# Fitting an antibody to a patchwork of helices

A helical surface that mixes charged side chains with hydrophobic patches poses an awkward chemical problem. An antibody has to cover the greasy parts while replacing the hydrogen bonds that polar groups lose when water leaves. The target here, a crAss001_48 related protein from Enterobacteriaceae, presents just such a surface.

Target sequence: MQSDLPPHQLRVLEELTQLSEKLEKLNDFINGGNCIFNGLNPEEQKRLRDQAHFMGEYQTVLAQRVAAF

Starting antibody Fv: VH: EVQLVESGGGLVQPGGSLRLSCAASGFIFRAYQLHWVRQAPGKGLEWVSAIWFLGNSSYYADSVKGRFTISRDNSKNTLYLQMNSLRAEDTAVYYCARVGPDDEPRSRGFYVWGQGTLVTVSS VL: DIQMTQSPSSLSASVGDRVTITCQASQDTSDYLNWYQQKPGKAPKLLIYDADELQTGVPSRFSGSGSGTDFTFTISSLQPEDIATYYCQQSYDYLYTFGQGTKVEIK

This is the structural model for those sequences.
Amino acid sequence: MQSDLPPHQLRVLEELTQLSEKLEKLNDFINGGNCIFNGLNPEEQKRLRDQAHFMGEYQTVLAQRVAAF
Amino acid sequence: EVQLVESGGGLVQPGGSLRLSCAASGFIFRAYQLHWVRQAPGKGLEWVSAIWFLGNSSYYADSVKGRFTISRDNSKNTLYLQMNSLRAEDTAVYYCARVGPDDEPRSRGFYVWGQGTLVTVSS
Amino acid sequence: DIQMTQSPSSLSASVGDRVTITCQASQDTSDYLNWYQQKPGKAPKLLIYDADELQTGVPSRFSGSGSGTDFTFTISSLQPEDIATYYCQQSYDYLYTFGQGTKVEIK
Repeated sequence: MQSDLPPHQLRVLEELTQLSEKLEKLNDFINGGNCIFNGLNPEEQKRLRDQAHFMGEYQTVLAQRVAAF
Repeated sequence: EVQLVESGGGLVQPGGSLRLSCAASGFIFRAYQLHWVRQAPGKGLEWVSAIWFLGNSSYYADSVKGRFTISRDNSKNTLYLQMNSLRAEDTAVYYCARVGPDDEPRSRGFYVWGQGTLVTVSS
Repeated sequence: DIQMTQSPSSLSASVGDRVTITCQASQDTSDYLNWYQQKPGKAPKLLIYDADELQTGVPSRFSGSGSGTDFTFTISSLQPEDIATYYCQQSYDYLYTFGQGTKVEIK
């Protein structure tokens, strides 16, 4: 079914997949008790949390685009 | 009409297992994040787990990590929560919830809730 | 996890009173803070999203304000049907967390 999509729709699916994998790794780094994360200064911790938040917003929009195919 | 209906709750002994289901209708199921939120009797709301539309990204509260597994079957419009190694503190009403309204993808609240299904973990 | 602390845990007020509930986050949540109403035996209902946005169909006596770590929920004139427990919830990270709840009763 997905292999029948035009190339630009396949690229959206690939982007969503890659984003989801990267976000999961980032969330594990932030929330998994990682000693490197816990040792970062508060400003960098905040930037990483912001990064995870905006990646989640992007993921949501991509998922809605895929649903509209 | 947008609807979520939970089922599968019941009485189970500590160490036992139970699978909850949440049947969805009235919206494009595969487009939405879905979550489980629970509420112990007389207590507040506790977020339990989330699953992204691909089914390959799932997240868990520390209290259930390693014991609970969230999954979805987009062909059946159904969300699941497999609960293993149950403990007395898992006793709660379990709600499934959908993030966001049909027409506002930026909104982040739980816009749609099921009625809940009761899980009781007792000897 | 971002911890959410609500105050007070319960309150009693008269019909017509202004009711204020606060919510404090353990770290910055920007304006990604939501408020829910829950009546006994019912699922929660979303009232306010993104700190100050009123959900469609919610009476204008309900409002929210704040950003970052400090948020306020207000009922400008308490009505009998507003007896419920109210929860804040952050949606800043996808590990959503709720406050402990505030039970609102009529004197």

Every structure and binding effect below is a model's prediction, presumably a reasonable guess but never a measurement. Numbering runs sequentially along each chain. Antibody residues are labelled heavy-chain or light-chain, and unlabelled residues belong to the target. Each mutant is built on and compared with the baseline, the best design so far.

## Mutant 1

Q: True or false: with light-chain S30N + Y32F, predicted binding falls below the baseline's.

A: False; it is predicted to improve, and both replacements stay. In CDR-L1, the serine has no lasting contact, whereas asparagine's longer amide hydrogen-bonds to K46 and D50. Phenylalanine gives up tyrosine's hydrogen bond to H53 but rests against both H53 and F54. Either change could be responsible.

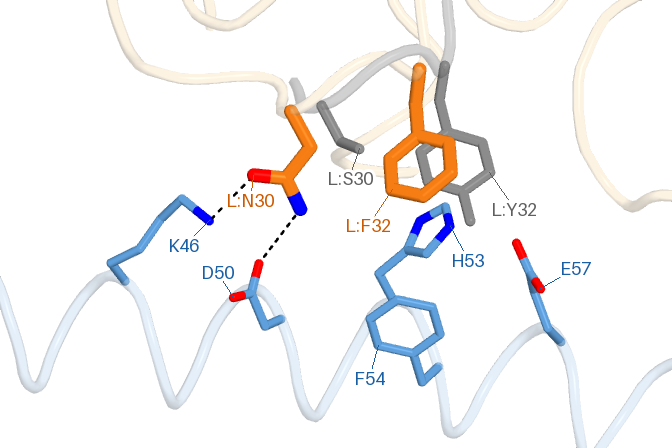
Light-chain S30N + Y32F near K46, D50, H53 and F54, with old side chains gray, new ones orange and target residues blue. Throughout, dashed lines are the polar contacts of just the one model drawn; the text follows the consensus of the predictions, so the two can differ.

## Mutant 2

Q: Is heavy-chain N56I + S57N predicted to enhance affinity, reduce it or leave it alone?

A: Enhance it, making this the baseline. Both original CDR-H2 residues only graze the target. Isoleucine now lies against T17, S20 and E21, while the new asparagine hydrogen-bonds to E24, Q59 and the S20 backbone. Heavy-chain Y59 also engages E24. The loop seems to benefit from pairing a hydrophobic cover with a polar anchor.

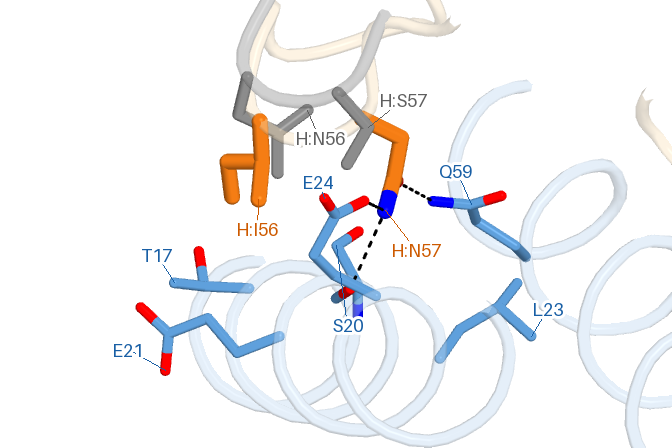
Heavy-chain N56I + S57N beside T17, S20, E21, E24 and Q59.

## Mutant 3

Q: My budget covers only predicted improvements. Does heavy-chain A31L + light-chain F32Y qualify?

A: No; predicted binding drops sharply. In CDR-H1, leucine touches A67 but loses alanine's backbone hydrogen bond to Q64. The restored tyrosine regains its bond to H53 and leaves F54. Heavy-chain N57 and Y59 both lose their bonds to E24, suggesting that the disturbance spreads across the interface.

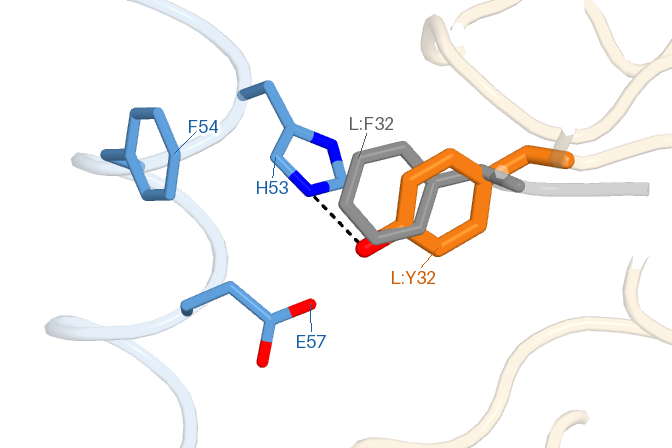
Light-chain F32Y with H53, F54 and E57.

## Mutant 4

Q: True or false: heavy-chain R30L + A31G weakens predicted binding.

A: False; the model favors it, and both replacements carry forward. Arginine's hydrogen bond to the A67 backbone gives way to leucine nestled against A63, V66 and A67, a natural match for that nonpolar patch. Glycine keeps the backbone bond to Q64, and heavy-chain L54 reaches L13.

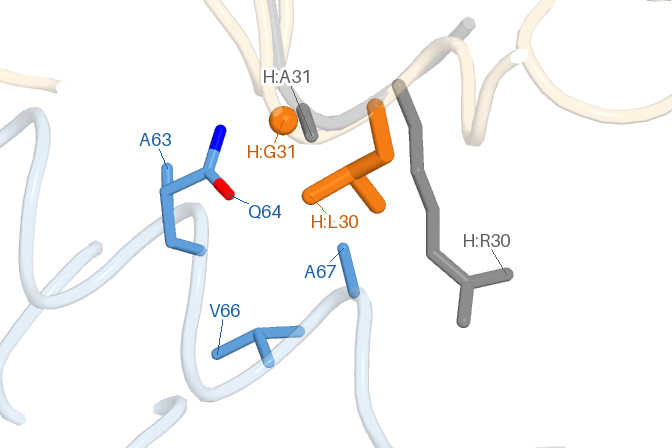
Heavy-chain R30L + A31G near A63, Q64, V66 and A67.

## Mutant 5

Q: How would you categorise the predicted effect of heavy-chain I28V + F53N?

A: Affinity-reducing, so the baseline stands. Valine preserves isoleucine's contact with A67. In CDR-H2, phenylalanine spans Q59, T60 and A63, but the smaller, polar asparagine touches only A63. Heavy-chain L30 and L54 also lose contacts, so thinner packing may contribute.

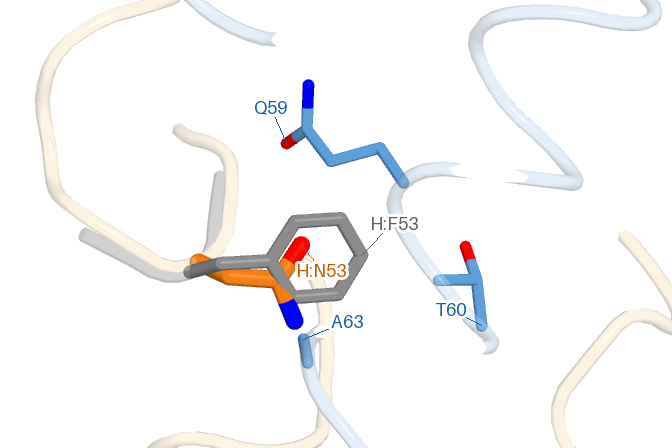
Heavy-chain F53N beside Q59, T60 and A63.

## Mutant 6

Q: Does heavy-chain F53G + light-chain Y94I earn a place in an improvements-only budget?

A: No; predicted binding is about flat, and the baseline stays. Glycine gives up nearly all the ring's contacts. In CDR-L3, isoleucine keeps tyrosine's contact with N27 but loses N31. New contacts, including heavy-chain L54 with V66 and light-chain L95 with N31, may compensate. Neither ring appears indispensable.

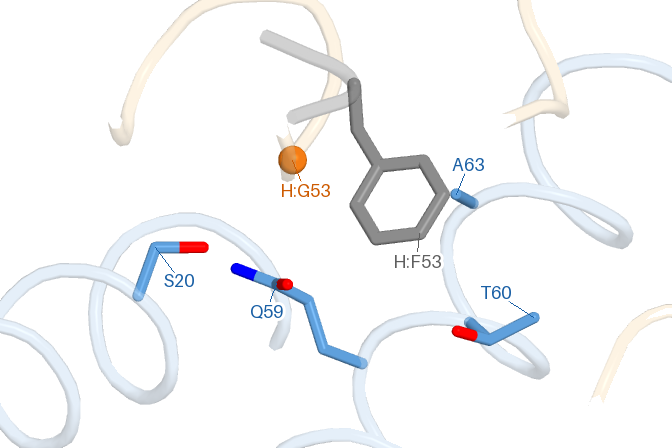
Heavy-chain F53G with S20, Q59, T60 and A63.

## Mutant 7

Q: True or false: with heavy-chain F53W + light-chain Y94H, the antibody is expected to bind less well.

A: True, and by a wide margin. Tryptophan adds L16 to phenylalanine's contacts, while histidine still touches N27 and N31 but loses the hydrogen bond to N31. Heavy-chain L30, L54 and I56 each shed a contact, perhaps because the larger ring displaces its neighbors.

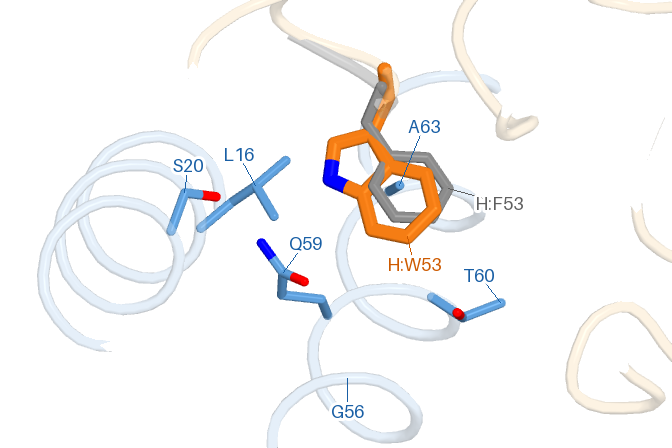
Heavy-chain F53W near L16, Q59, T60 and A63.

## Mutant 8

Q: Enhancing, reducing or neutral: what is the prediction for heavy-chain G31K + N57Y?

A: Strongly affinity-reducing. The model cannot place this mutant reliably, so its contacts are unknown. Lysine adds bulk where glycine's backbone meets Q64, and tyrosine replaces the compact amide linking S20, E24 and Q59. Crowding at either site is plausible.

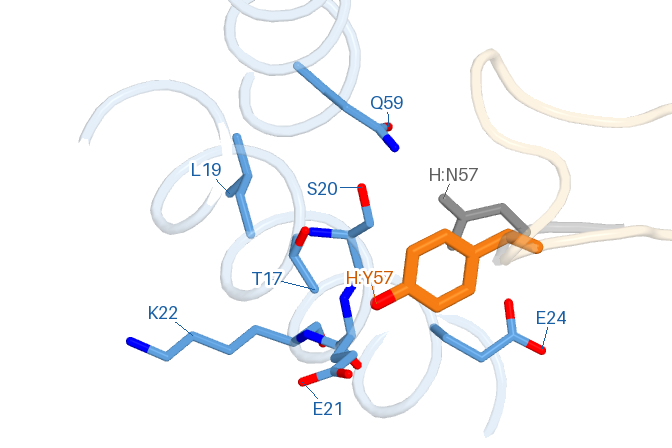
Heavy-chain N57Y laid onto the earlier design's pose, near S20, E24 and Q59.

## Mutant 9

Q: If I pay only for predicted gains, does heavy-chain W52F + R108N qualify?

A: It does; predicted binding rises, and this becomes the baseline. Tryptophan rests on L23 and Q59, which phenylalanine merely brushes. In CDR-H3, arginine touches H53 and bonds to its backbone, whereas asparagine hardly reaches the target. Heavy-chain Y59 gains packing against N27, but the contacts do not really explain the improvement.

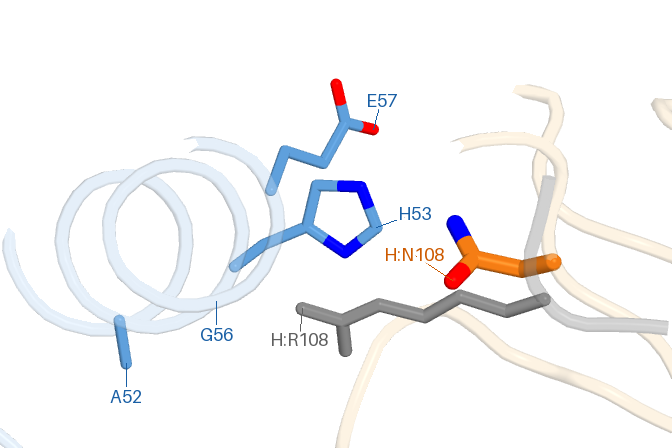
Heavy-chain R108N near A52, H53, G56 and E57.

## Mutant 10

Q: True or false: heavy-chain N57E + light-chain Y94L falls short of the baseline's predicted binding.

A: True; it falls far short. Glutamate keeps the hydrogen bond to Q59 but loses those to E24 and the S20 backbone. Unlike asparagine, it normally cannot donate a hydrogen bond, and it brings negative charge beside E24. Leucine meanwhile loses tyrosine's hold on N31, so the blame may be shared.

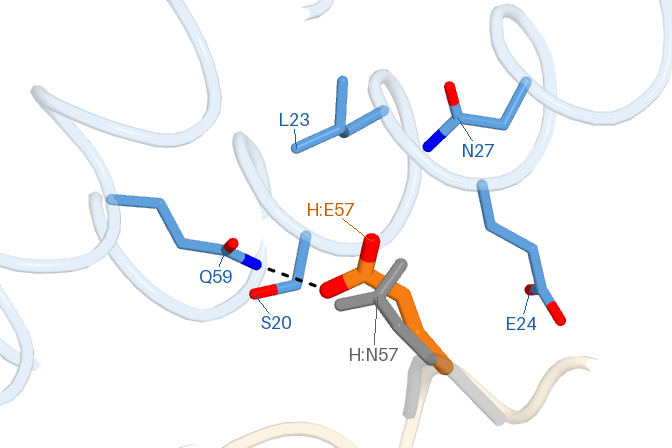
Heavy-chain N57E beside S20, E24 and Q59.

## Mutant 11

Q: Which predicted affinity category fits heavy-chain G31V + Y59T?

A: Affinity-reducing, severely so, with no trustworthy pose to inspect. Valine puts a branched side chain where glycine approaches Q64. Threonine is probably too short to reproduce the CDR-H2 tyrosine's packing and hydrogen bonds with E24 and N27.

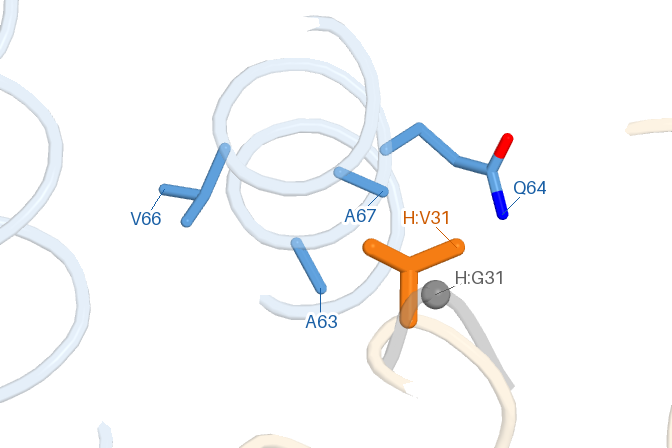
Heavy-chain G31V laid onto the earlier design's pose, near A63, Q64, V66 and A67.

## Mutant 12

Q: Is heavy-chain Y59M + light-chain Y92K worth funding as a predicted improvement?

A: No; predicted binding plunges, and the pose is uncertain. Methionine has no hydroxyl to offer E24 and N27. Lysine replaces a CDR-L3 ring that lies across R49, D50 and H53 and bonds to D50, and it brings positive charge near R49. Two well-connected tyrosines vanish together, so their costs cannot be separated.

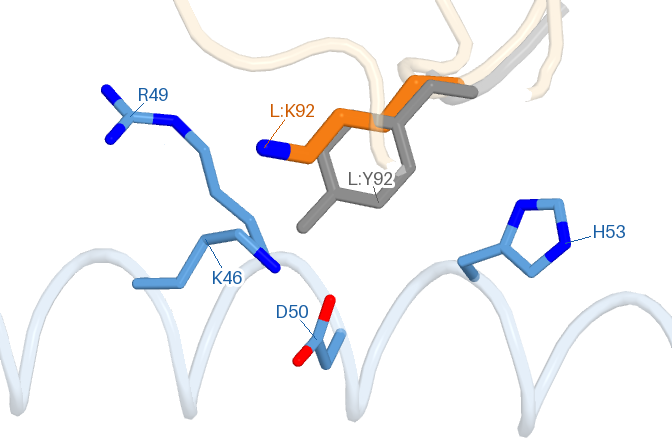
Light-chain Y92K laid onto the earlier design's pose, with K46, R49, D50 and H53.

## Mutant 13

Q: True or false: heavy-chain Y59V + light-chain F32S lowers predicted affinity.

A: True, it is predicted to bind less well. Valine touches N27 but makes neither of tyrosine's hydrogen bonds, and serine abandons the aromatic contacts with H53 and F54. Heavy-chain N57 also loses its bonds to S20 and E24. Both small side chains seem to leave useful surface uncovered.

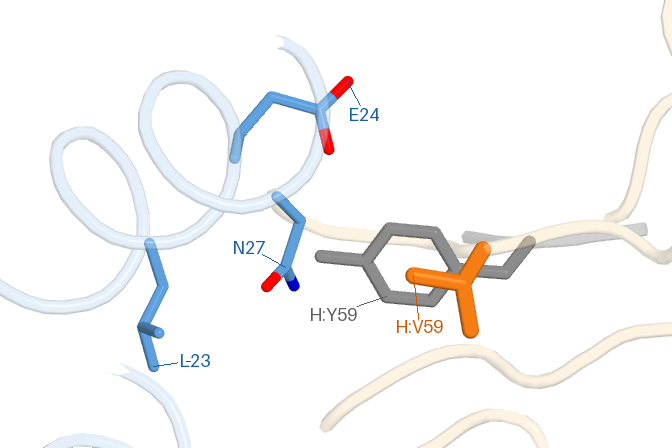
Heavy-chain Y59V near L23, E24 and N27.

## Mutant 14

Q: Categorise heavy-chain N57Q + light-chain S91K: predicted to help, hurt or do neither?

A: Predicted to hurt, badly. Glutamine offers the same amide one carbon farther out, yet keeps only the hydrogen bond to Q59, which suggests that reach matters as well as chemistry. In CDR-L3, serine skims H53, while lysine finds no stable partner and may add its own penalty.

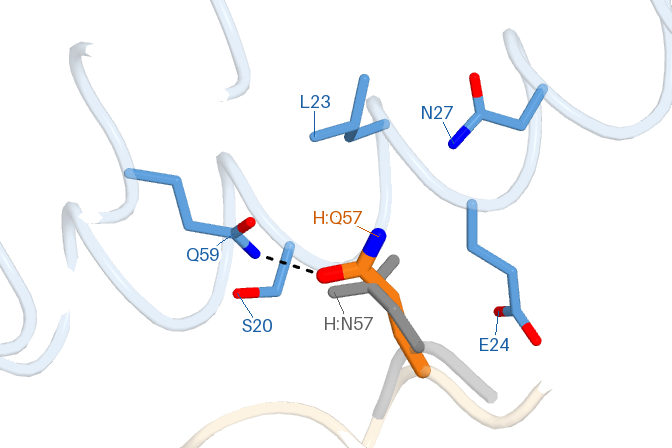
Heavy-chain N57Q with S20, E24 and Q59.

## Mutant 15

Q: Does heavy-chain L30F + N57R make the cut for better predicted binding?

A: It does not; the predicted loss is large. Phenylalanine keeps V66 and A67 but loses A63. Arginine might seem a good partner for E24, yet it only leans on L23 and E24, with no salt bridge and none of asparagine's hydrogen bonds. Heavy-chain L54 and I56 also lose T17.

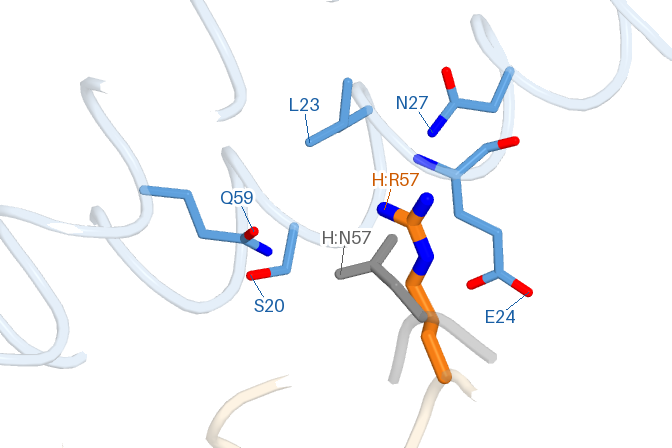
Heavy-chain N57R beside S20, L23, E24 and Q59.

## Mutant 16

Q: True or false: heavy-chain F53G + P105I is predicted to bind less well than the baseline.

A: True, so it is set aside. Glycine again sheds the ring's packing, and in CDR-H3 isoleucine touches V61 where proline touches Q64. Heavy-chain N57 loses its bonds to E24 and Q59. Since the same glycine is tolerated in mutant 6, the proline's loss or the changed surroundings may matter.

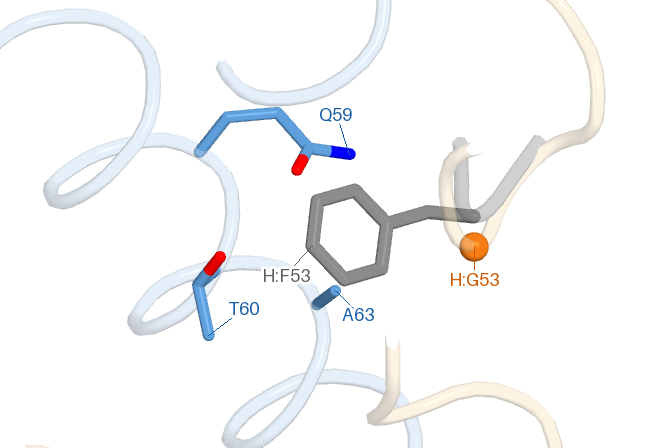
Heavy-chain F53G near Q59, T60 and A63.

## Mutant 17

Q: Where does heavy-chain L30V + R106E fall: predicted gain, loss or tie?

A: Roughly a tie, leaving the baseline unchanged. Valine retains only A67 from leucine's patch, and glutamate in CDR-H3 gives up arginine's contact with V61. Those contacts appear to have some slack.

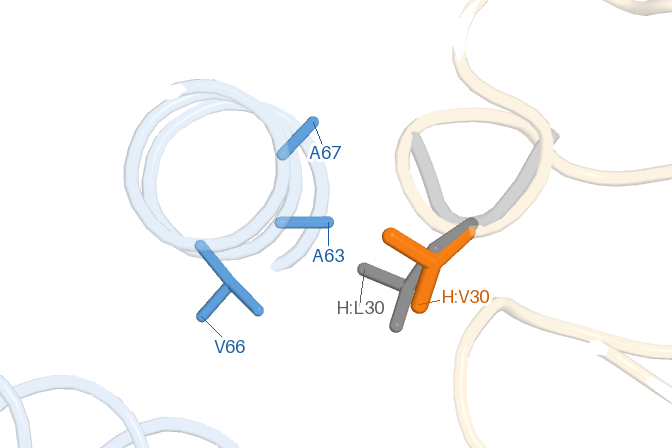
Heavy-chain L30V with A63, V66 and A67.

## What this target wants

The best design is mutant 9, with a confidently modelled interface and far better predicted binding than the start. It carries heavy-chain R30L + A31G + W52F + N56I + S57N + R108N and light-chain S30N + Y32F.

Final sequence: VH: EVQLVESGGGLVQPGGSLRLSCAASGFIFLGYQLHWVRQAPGKGLEWVSAIFFLGINSYYADSVKGRFTISRDNSKNTLYLQMNSLRAEDTAVYYCARVGPDDEPRSNGFYVWGQGTLVTVSS VL: DIQMTQSPSSLSASVGDRVTITCQASQDTNDFLNWYQQKPGKAPKLLIYDADELQTGVPSRFSGSGSGTDFTFTISSLQPEDIATYYCQQSYDYLYTFGQGTKVEIK

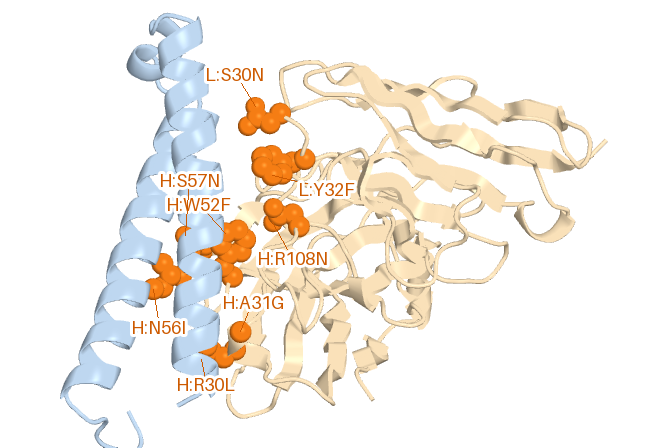
The final complex, with the target pale blue, the antibody pale orange and side chains that differ from the start as orange spheres.

Because replacements come in pairs, individual preferences are inferences. The predictions favor a polar core of heavy-chain N57, bonding to S20, E24 and Q59, and heavy-chain Y59, covering E24 and N27. Around it they favor hydrophobic side chains: heavy-chain L30 near A67, L54 near L13 and L16, and I56 along T17 to E21. Heavy-chain position 31 does best as glycine or alanine.

Across the site, the predictions favor light-chain N30 bonding to K46 and D50, light-chain F32 against H53 and F54, and light-chain Y92 spanning R49, D50 and H53. They disfavor bulk at heavy-chain 31, longer or charged side chains at heavy-chain 57, and removal of the tyrosine at heavy-chain 59.